# A nanobody against a phage head-tail connector protein

The starting design is a 114-residue nanobody that, as modelled, lies along a helical face of its target, a phage gp6-like head-tail connector protein from an unclassified Aureimonas. Nothing here is measured in a lab: the structures are predicted, and each effect is judged by the prediction model's score for the interface.

Target (possibly one domain of the protein): MAPSVADLKAQLTIEHDEDDALLAGKITAATGYMLDYTGRDEIPKGERAASAYREAILLTAAHLYTHRGDGSEIVDIPATARRLVAAYYDWPI

Starting nanobody: QVQLQESGGGLVQAGGSLRLSCAASGSIVGKAVLGWYRQAPGKQREFVAISYNELINYAGSVKGRFTISRDNAKNTVYLQMNSLEPEDTAVYYCNVTRNLRSYWGQGTQVTVSA

Predicted starting complex, target first:
Amino acid sequence: MAPSVADLKAQLTIEHDEDDALLAGKITAATGYMLDYTGRDEIPKGERAASAYREAILLTAAHLYTHRGDGSEIVDIPATARRLVAAYYDWPI
Amino acid sequence: QVQLQESGGGLVQAGGSLRLSCAASGSIVGKAVLGWYRQAPGKQREFVAISYNELINYAGSVKGRFTISRDNAKNTVYLQMNSLEPEDTAVYYCNVTRNLRSYWGQGTQVTVSA
Repeated sequence: MAPSVADLKAQLTIEHDEDDALLAGKITAATGYMLDYTGRDEIPKGERAASAYREAILLTAAHLYTHRGDGSEIVDIPATARRLVAAYYDWPI
Repeated sequence: QVQLQESGGGLVQAGGSLRLSCAASGSIVGKAVLGWYRQAPGKQREFVAISYNELINYAGSVKGRFTISRDNAKNTVYLQMNSLEPEDTAVYYCNVTRNLRSYWGQGTQVTVSA
């Protein structure tokens, strides 16, 4: 299950609603980035995979919220997020 | 190297509409994270819209008035802007992220007169 804005606010210790739209956008971006990282179009079936991607997306979205985009070409995904989903990397045959 | 070129900006009266286009020089728009951002003079760049597959989010100030979309065959991202207000005056930037690389356009000016 994809993380909610409420989940992200809890991780960031945000108690107001002023950034809800921005946070939702960061979750959307992070979802795309984590799937792109693992070479997949969707999160693999299974509770373990769902939990791993959910946490990786939260970590990445929190990172994106606290670090401004400054025109960098390379998307900065936290190492902890990458490790959570490493087992789901879709290797070409 | 992928290049993005925005077009469709201009001067419009309040209540009017504009459609921004962002053409990519490579076949990267499908399955990419797509975004529109804007920057008014003296302000920081702010989020306008973002899209990934079926997920779409808008800034609160534009929700219901602006629509992001994509045409994969034309490798182009769009922002339809309706019911424009003077507060929408800004340079609008297109962003496409694919293969963990983020590409930005040079921007297109939108000016909304009262």

Numbering runs sequentially along each chain, without an antibody scheme. The nanobody's CDR2 loop covers the target helix from A24 to L35, while framework F47 meets target L22. In CDR1, V33 rests on the same helix and K31 forms a salt bridge with target D41. CDR3 reaches target Y33, D36 and Y37 and the target loop from E73 to I77.

Each variant makes one change to the nanobody and is compared with the template, the best design so far.

## The CDR2 edge and CDR3 near target Y33

Variant 1. Binder N53, in CDR2, only grazes target D41. What does N to R at position 53 do?

Prediction: The variant outperforms the starting design in silico and becomes the template. R53 hydrogen-bonds to the backbone of target D41, probably because its longer side chain reaches a partner that asparagine cannot.

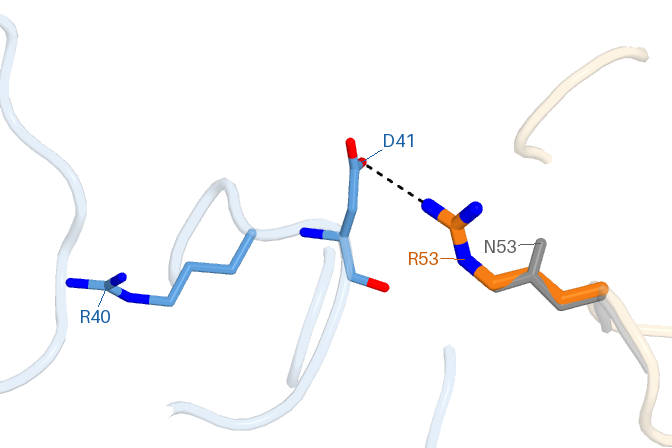
N to R at position 53 near target R40 and D41, with the old side chain gray, the new one orange and target residues blue. Here and below, any dashes link polar atoms that lie close in one sampled model; the text counts only contacts that most of the models share.

Variant 2. In CDR3, L100 touches target Y33, D36, Y37, V75 and I77, and its backbone hydrogen-bonds to that of V75. How does L to W at position 100 fare?

Prediction: Computed binding goes down, so leucine stays. W100 makes backbone hydrogen bonds to target D36 and V75, but packs only against Y37. The broad, rigid ring seems to fit this nonpolar patch less well.

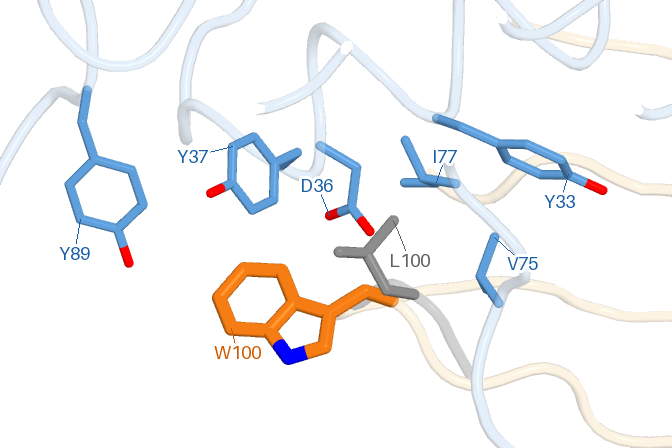
L to W at position 100, with target Y33, D36, Y37, V75 and I77.

Variant 3. CDR3 residue T97 rests against target Y33. What follows from T to A at position 97?

Prediction: The change is predicted to be tolerated, with no real gain, and the template stands. A97 still meets target Y33, suggesting that threonine's hydroxyl is dispensable. Binder L100 loses its packing with target Y33, V75 and I77 at no apparent cost.

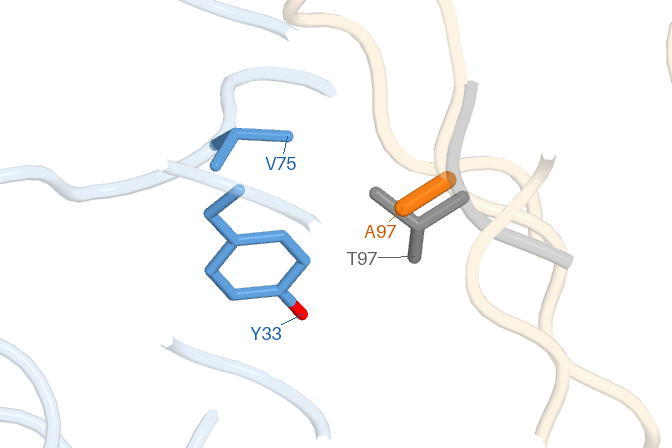
T to A at position 97, with target Y33 and V75.

Variant 4. Binder L100 lies between the target's Y33–Y37 stretch and its V75 and I77. What is the effect of L to A at position 100?

Prediction: This variant is inferior by the score and is dropped. A100 has only a backbone hydrogen bond to target D36, having lost both the packing and the backbone link to V75. A methyl group is probably too small to span the patch.

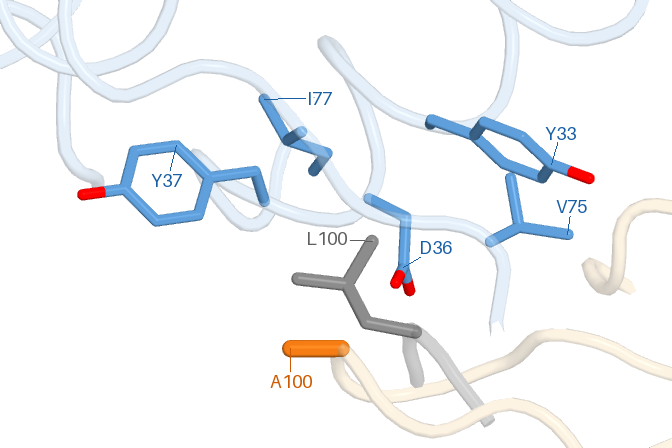
L to A at position 100, with target Y33, D36, Y37, V75 and I77.

Variant 5. Binder T97 has target Y33 as its packing partner. How does T to K at position 97 compare?

Prediction: It underperforms in silico, and threonine remains. K97 touches target Y33 and V75, while binder L100 loses Y33 and I77. Alanine causes similar losses harmlessly, so the likelier problem is a long, charged side chain in nonpolar surroundings.

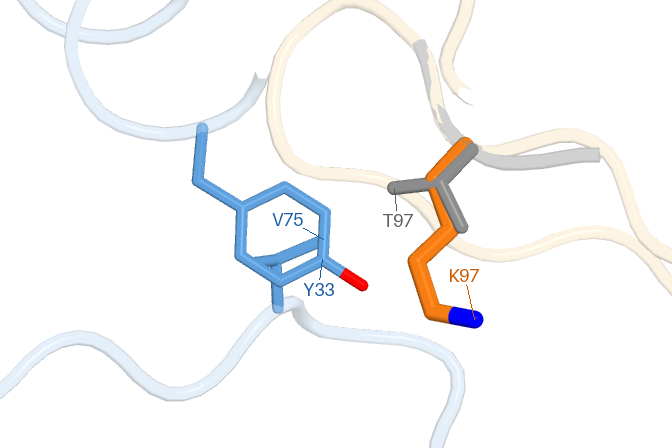
T to K at position 97, with target Y33 and V75.

## CDR2 on the helix and CDR3 along the target loop

Variant 6. CDR2 residue Y52 covers target T31, G32 and L35. What happens with Y to I at position 52?

Prediction: Computed binding falls sharply, and the change is discarded. The nanobody takes a different pose, with I52 against target A29, G32 and Y33. Glycine leaves a flat spot on a helix, which a ring may cover better than a branched side chain.

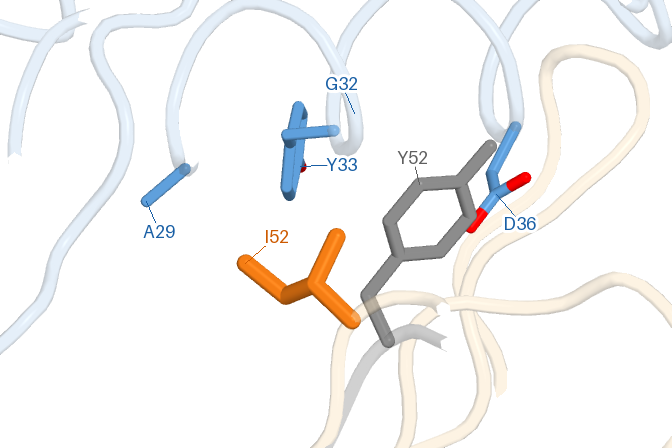
Y to I at position 52, with the old binder laid onto the new pose beside target A29, G32, Y33 and D36.

Variant 7. In CDR3, S102 forms a backbone-to-backbone hydrogen bond with target E73. What does S to H at position 102 bring?

Prediction: The variant is superior by the score and becomes the template, carrying R53 and H102. Histidine keeps the backbone bond and adds packing against target E73 and V75. That added surface may explain the gain, which comes even though binder L100 loses target Y33 and I77.

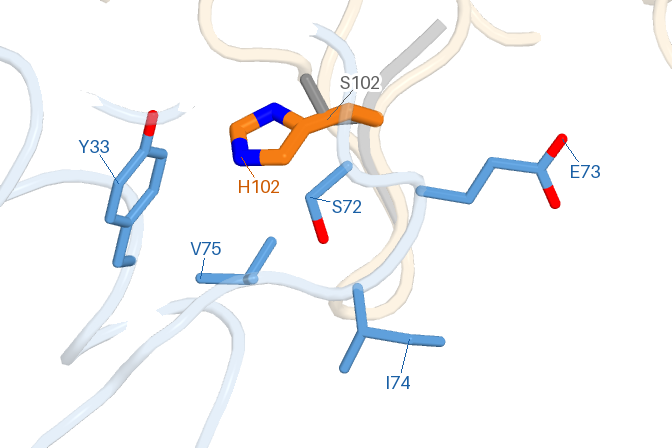
S to H at position 102, with target Y33 and S72 through V75.

Variant 8. CDR2 residue N57 sits against target A24 and G25 and hydrogen-bonds to T28. How does N to F at position 57 turn out?

Prediction: It is predicted to be highly damaging and is set aside. The model cannot place the nanobody reliably. Phenylalanine has no way to hydrogen-bond to target T28 and is probably too bulky this close to the helix.

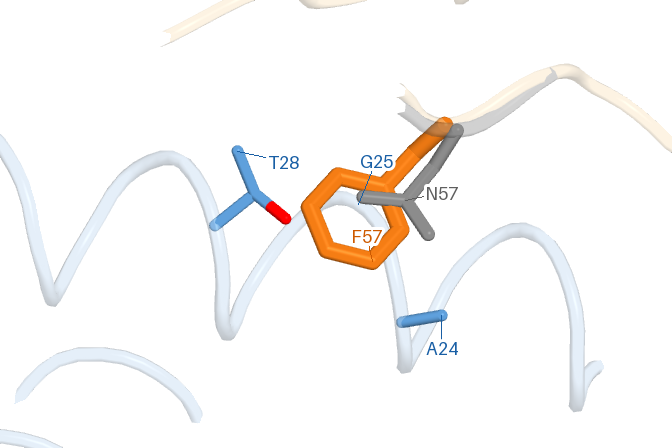
N to F at position 57, laid onto the template's pose beside target A24, G25 and T28.

Variant 9. R101, in CDR3, forms a salt bridge with target E73 and leans on I74. What comes of R to G at position 101?

Prediction: The variant underperforms badly in silico, with no dependable pose, so arginine stays. Glycine removes the charge and the packing surface and may also loosen the loop. These effects cannot be separated here.

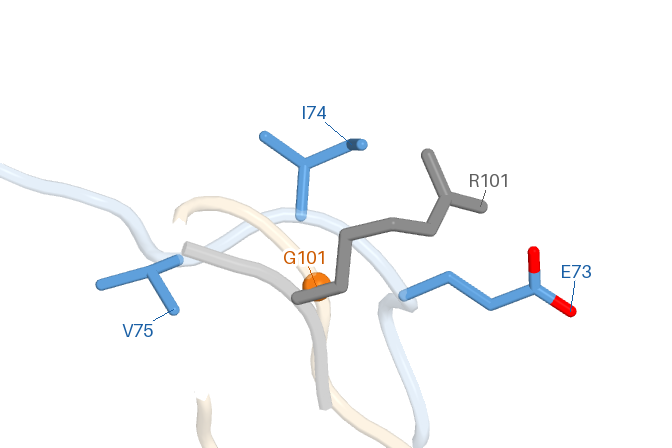
R to G at position 101, laid onto the template's pose beside target E73, I74 and V75.

Variant 10. CDR2 residue L55 lies against target T28 and T31. What is the result of L to P at position 55?

Prediction: The variant is far inferior by the score and is not kept. Its placement on the target is uncertain. Proline lacks leucine's reach and restricts the backbone, which could distort CDR2.

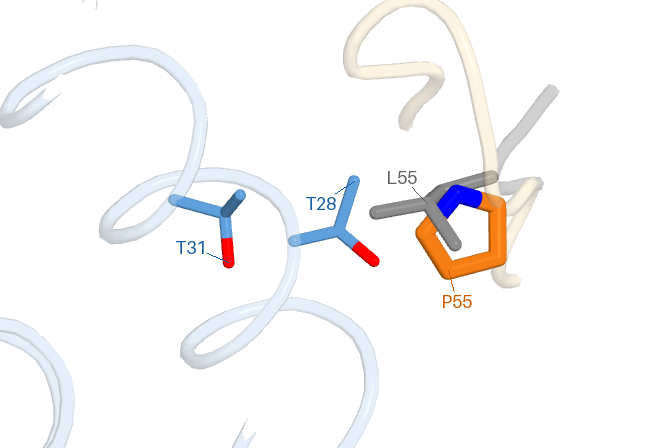
L to P at position 55, laid onto the template's pose beside target T28 and T31.

## Polar contacts in CDR3 and CDR2

Variant 11. Binder H102 touches target E73 and V75 and shares a backbone hydrogen bond with E73. How does H to L at position 102 perform?

Prediction: Computed binding goes down, and histidine stays. L102 makes the same contacts, and binder L100 even regains target Y33 and I77, so the contacts do not explain the decline. A polar ring may simply suit the acidic neighbour better.

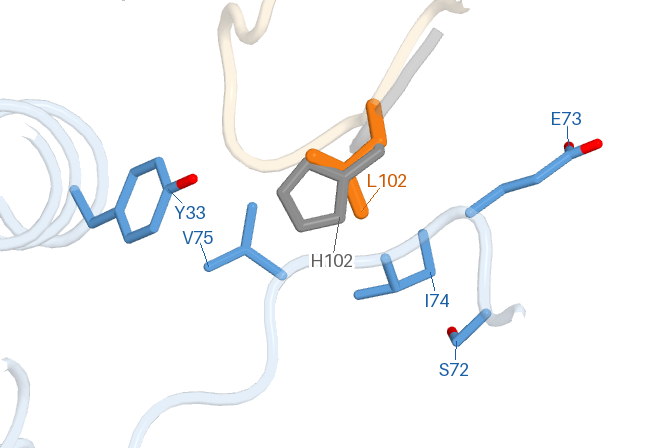
H to L at position 102, with target Y33 and S72 through V75.

Variant 12. CDR3 residue R98 forms a salt bridge with target D36. What does R to E at position 98 do?

Prediction: The change is predicted to be severely damaging and is dropped. No trustworthy pose emerges. Glutamate cannot make the salt bridge and would probably be repelled by target D36.

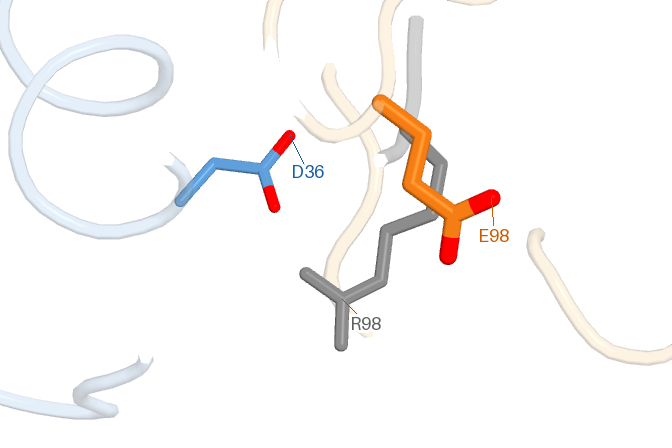
R to E at position 98, laid onto the template's pose beside target D36.

Variant 13. Binder N57 hydrogen-bonds to target T28, next to A24 and G25. What about N to V at position 57?

Prediction: Computed binding drops steeply, the pose is unresolved, and asparagine remains. Valine is close to asparagine in size, so bulk alone is an unlikely explanation at this position. Like phenylalanine, it lacks a polar group for target T28.

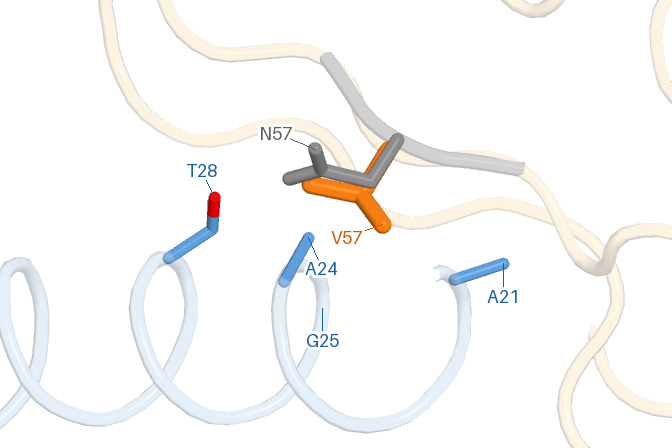
N to V at position 57, laid onto the template's pose beside target A21, A24, G25 and T28.

Variant 14. In CDR3, N99 makes a backbone hydrogen bond to target D36. How does N to G at position 99 fare?

Prediction: By the score it is greatly inferior, and the template is unchanged. The model settles on no reliable arrangement. Glycine could in principle make the same bond, so the cause may be added flexibility in the loop.

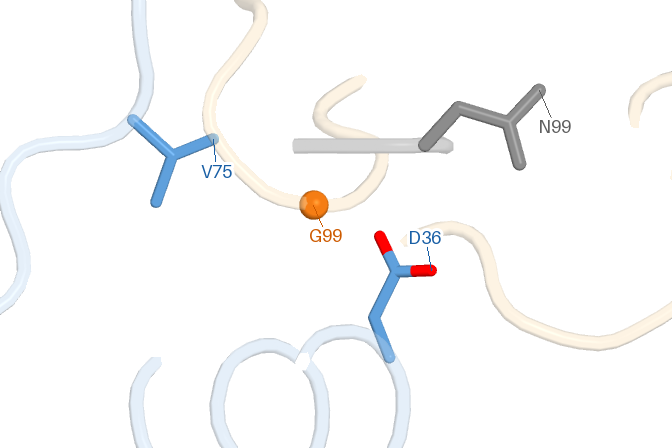
N to G at position 99, laid onto the template's pose beside target D36 and V75.

Variant 15. Binder R98 pairs its charge with target D36. What follows from R to I at position 98?

Prediction: This variant underperforms by a wide margin in silico and is discarded. I98 has no consistent target contact, and binder K31 loses its salt bridge with target D41. Since a neutral replacement also does poorly, the arginine's own pairing appears to matter, beyond avoiding repulsion.

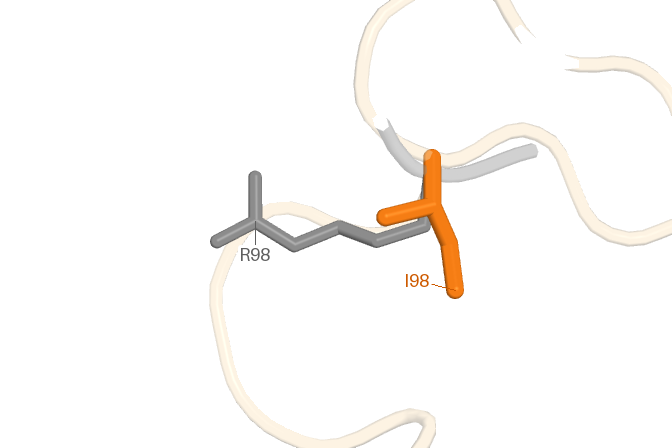
R to I at position 98, with the old binder laid onto the new pose and no target residue close enough to draw.

## The rim and helix contacts of CDR2 and CDR3

Variant 16. CDR2 residue Y58 just brushes target A21. What is the effect of Y to H at position 58?

Prediction: Computed binding is essentially level, and the template keeps tyrosine. H58 is just as peripheral, which probably explains the tolerance. Elsewhere, binder L100 gains target I77 and binder R101 loses its salt bridge with target E73.

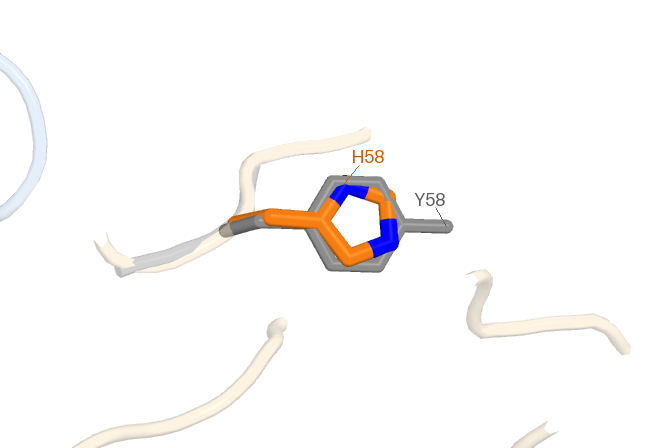
Y to H at position 58, with no target residue close enough to draw.

Variant 17. Binder Y52 spreads over target T31, G32 and L35. How does Y to M at position 52 compare?

Prediction: It is predicted to be very damaging, leaving no credible pose, and tyrosine stays. Methionine is long and nonpolar but, like isoleucine, has no flat face or hydroxyl. Hydrophobicity alone seems insufficient here.

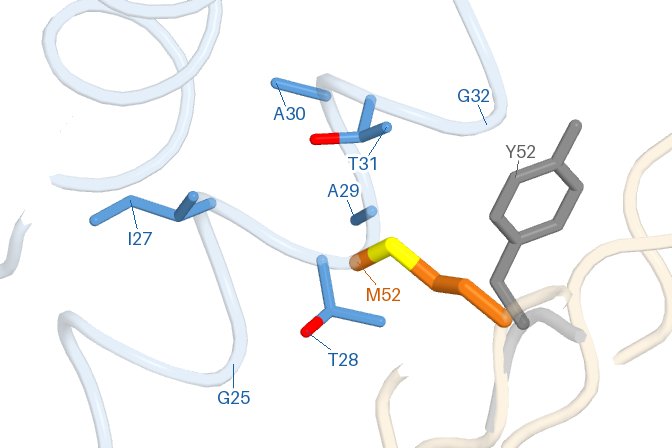
Y to M at position 52, laid onto the template's pose beside target G25 and I27 through G32.

Variant 18. Binder N99 meets target D36 through a backbone hydrogen bond. What happens with N to F at position 99?

Prediction: The change is predicted to be advantageous and joins R53 and H102 in the template. F99 keeps the bond and also rests against target W91. The added aromatic contact is the likely benefit, obtained without glycine's flexibility.

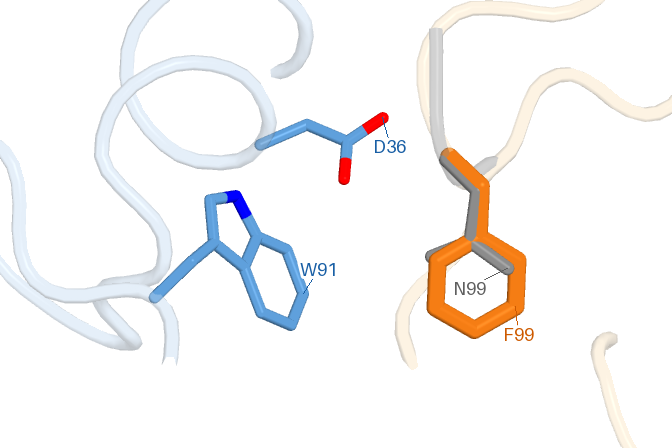
N to F at position 99, with target D36 and W91.

Variant 19. Binder N57 fits against target A24 and G25 while hydrogen-bonding to T28. What does N to R at position 57 do?

Prediction: Computed binding goes down heavily, no pose is well supported, and the template stands. Arginine can donate hydrogen bonds but is probably too long for this spot. All three replacements suggest a need for a side chain that is both short and polar.

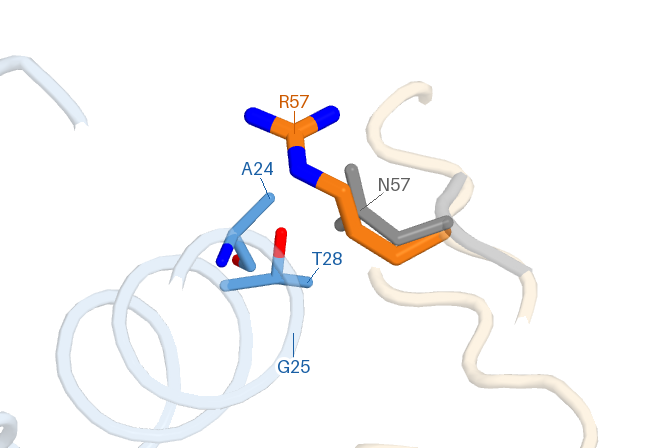
N to R at position 57, laid onto the template's pose beside target A24, G25 and T28.

## The whole interface

The best design is variant 18, which carries N to R at position 53, S to H at position 102 and N to F at position 99. It is far superior to the starting design by the score, and its interface is predicted with confidence.

Final nanobody: QVQLQESGGGLVQAGGSLRLSCAASGSIVGKAVLGWYRQAPGKQREFVAISYRELINYAGSVKGRFTISRDNAKNTVYLQMNSLEPEDTAVYYCNVTRFLRHYWGQGTQVTVSA

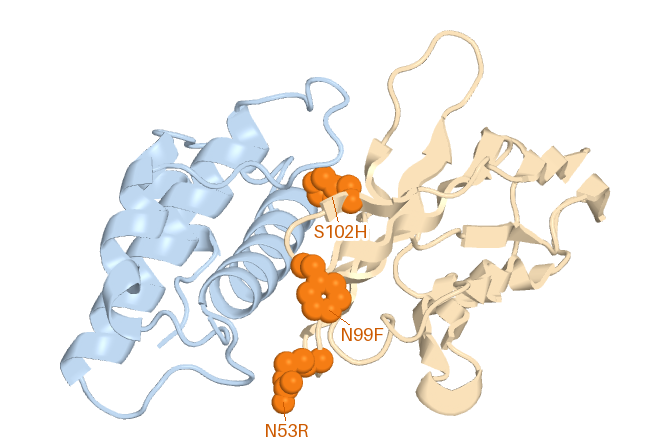
The final complex, with the target pale blue, the binder pale orange and the side chains that differ from the start as orange spheres.

On the target helix, the predictions favor binder Y52 over target G32, a short polar N57 beside target T28, and leucine rather than proline at position 55. At the edge, they favor a long arginine at position 53, although its bond to target D41 is not among the final model's contacts.

In CDR3, they favor arginines at 98 and 101 facing target D36 and E73, an aromatic ring at 99 against target W91, a medium-sized leucine at 100 by target Y37 and V75, and histidine at 102 by target E73 and V75. Backbone hydrogen bonds to target D36, E73 and V75 accompany these side chains. Position 97 accepts a small residue, and position 58 tolerates histidine.

The predictions argue against glycine at 99 or 101, losing the positive charge at 98, lysine at 97, a much larger or smaller residue at 100, and aliphatic substitutes at 52 or 102. Position 57 appears to tolerate neither a nonpolar side chain nor a long one.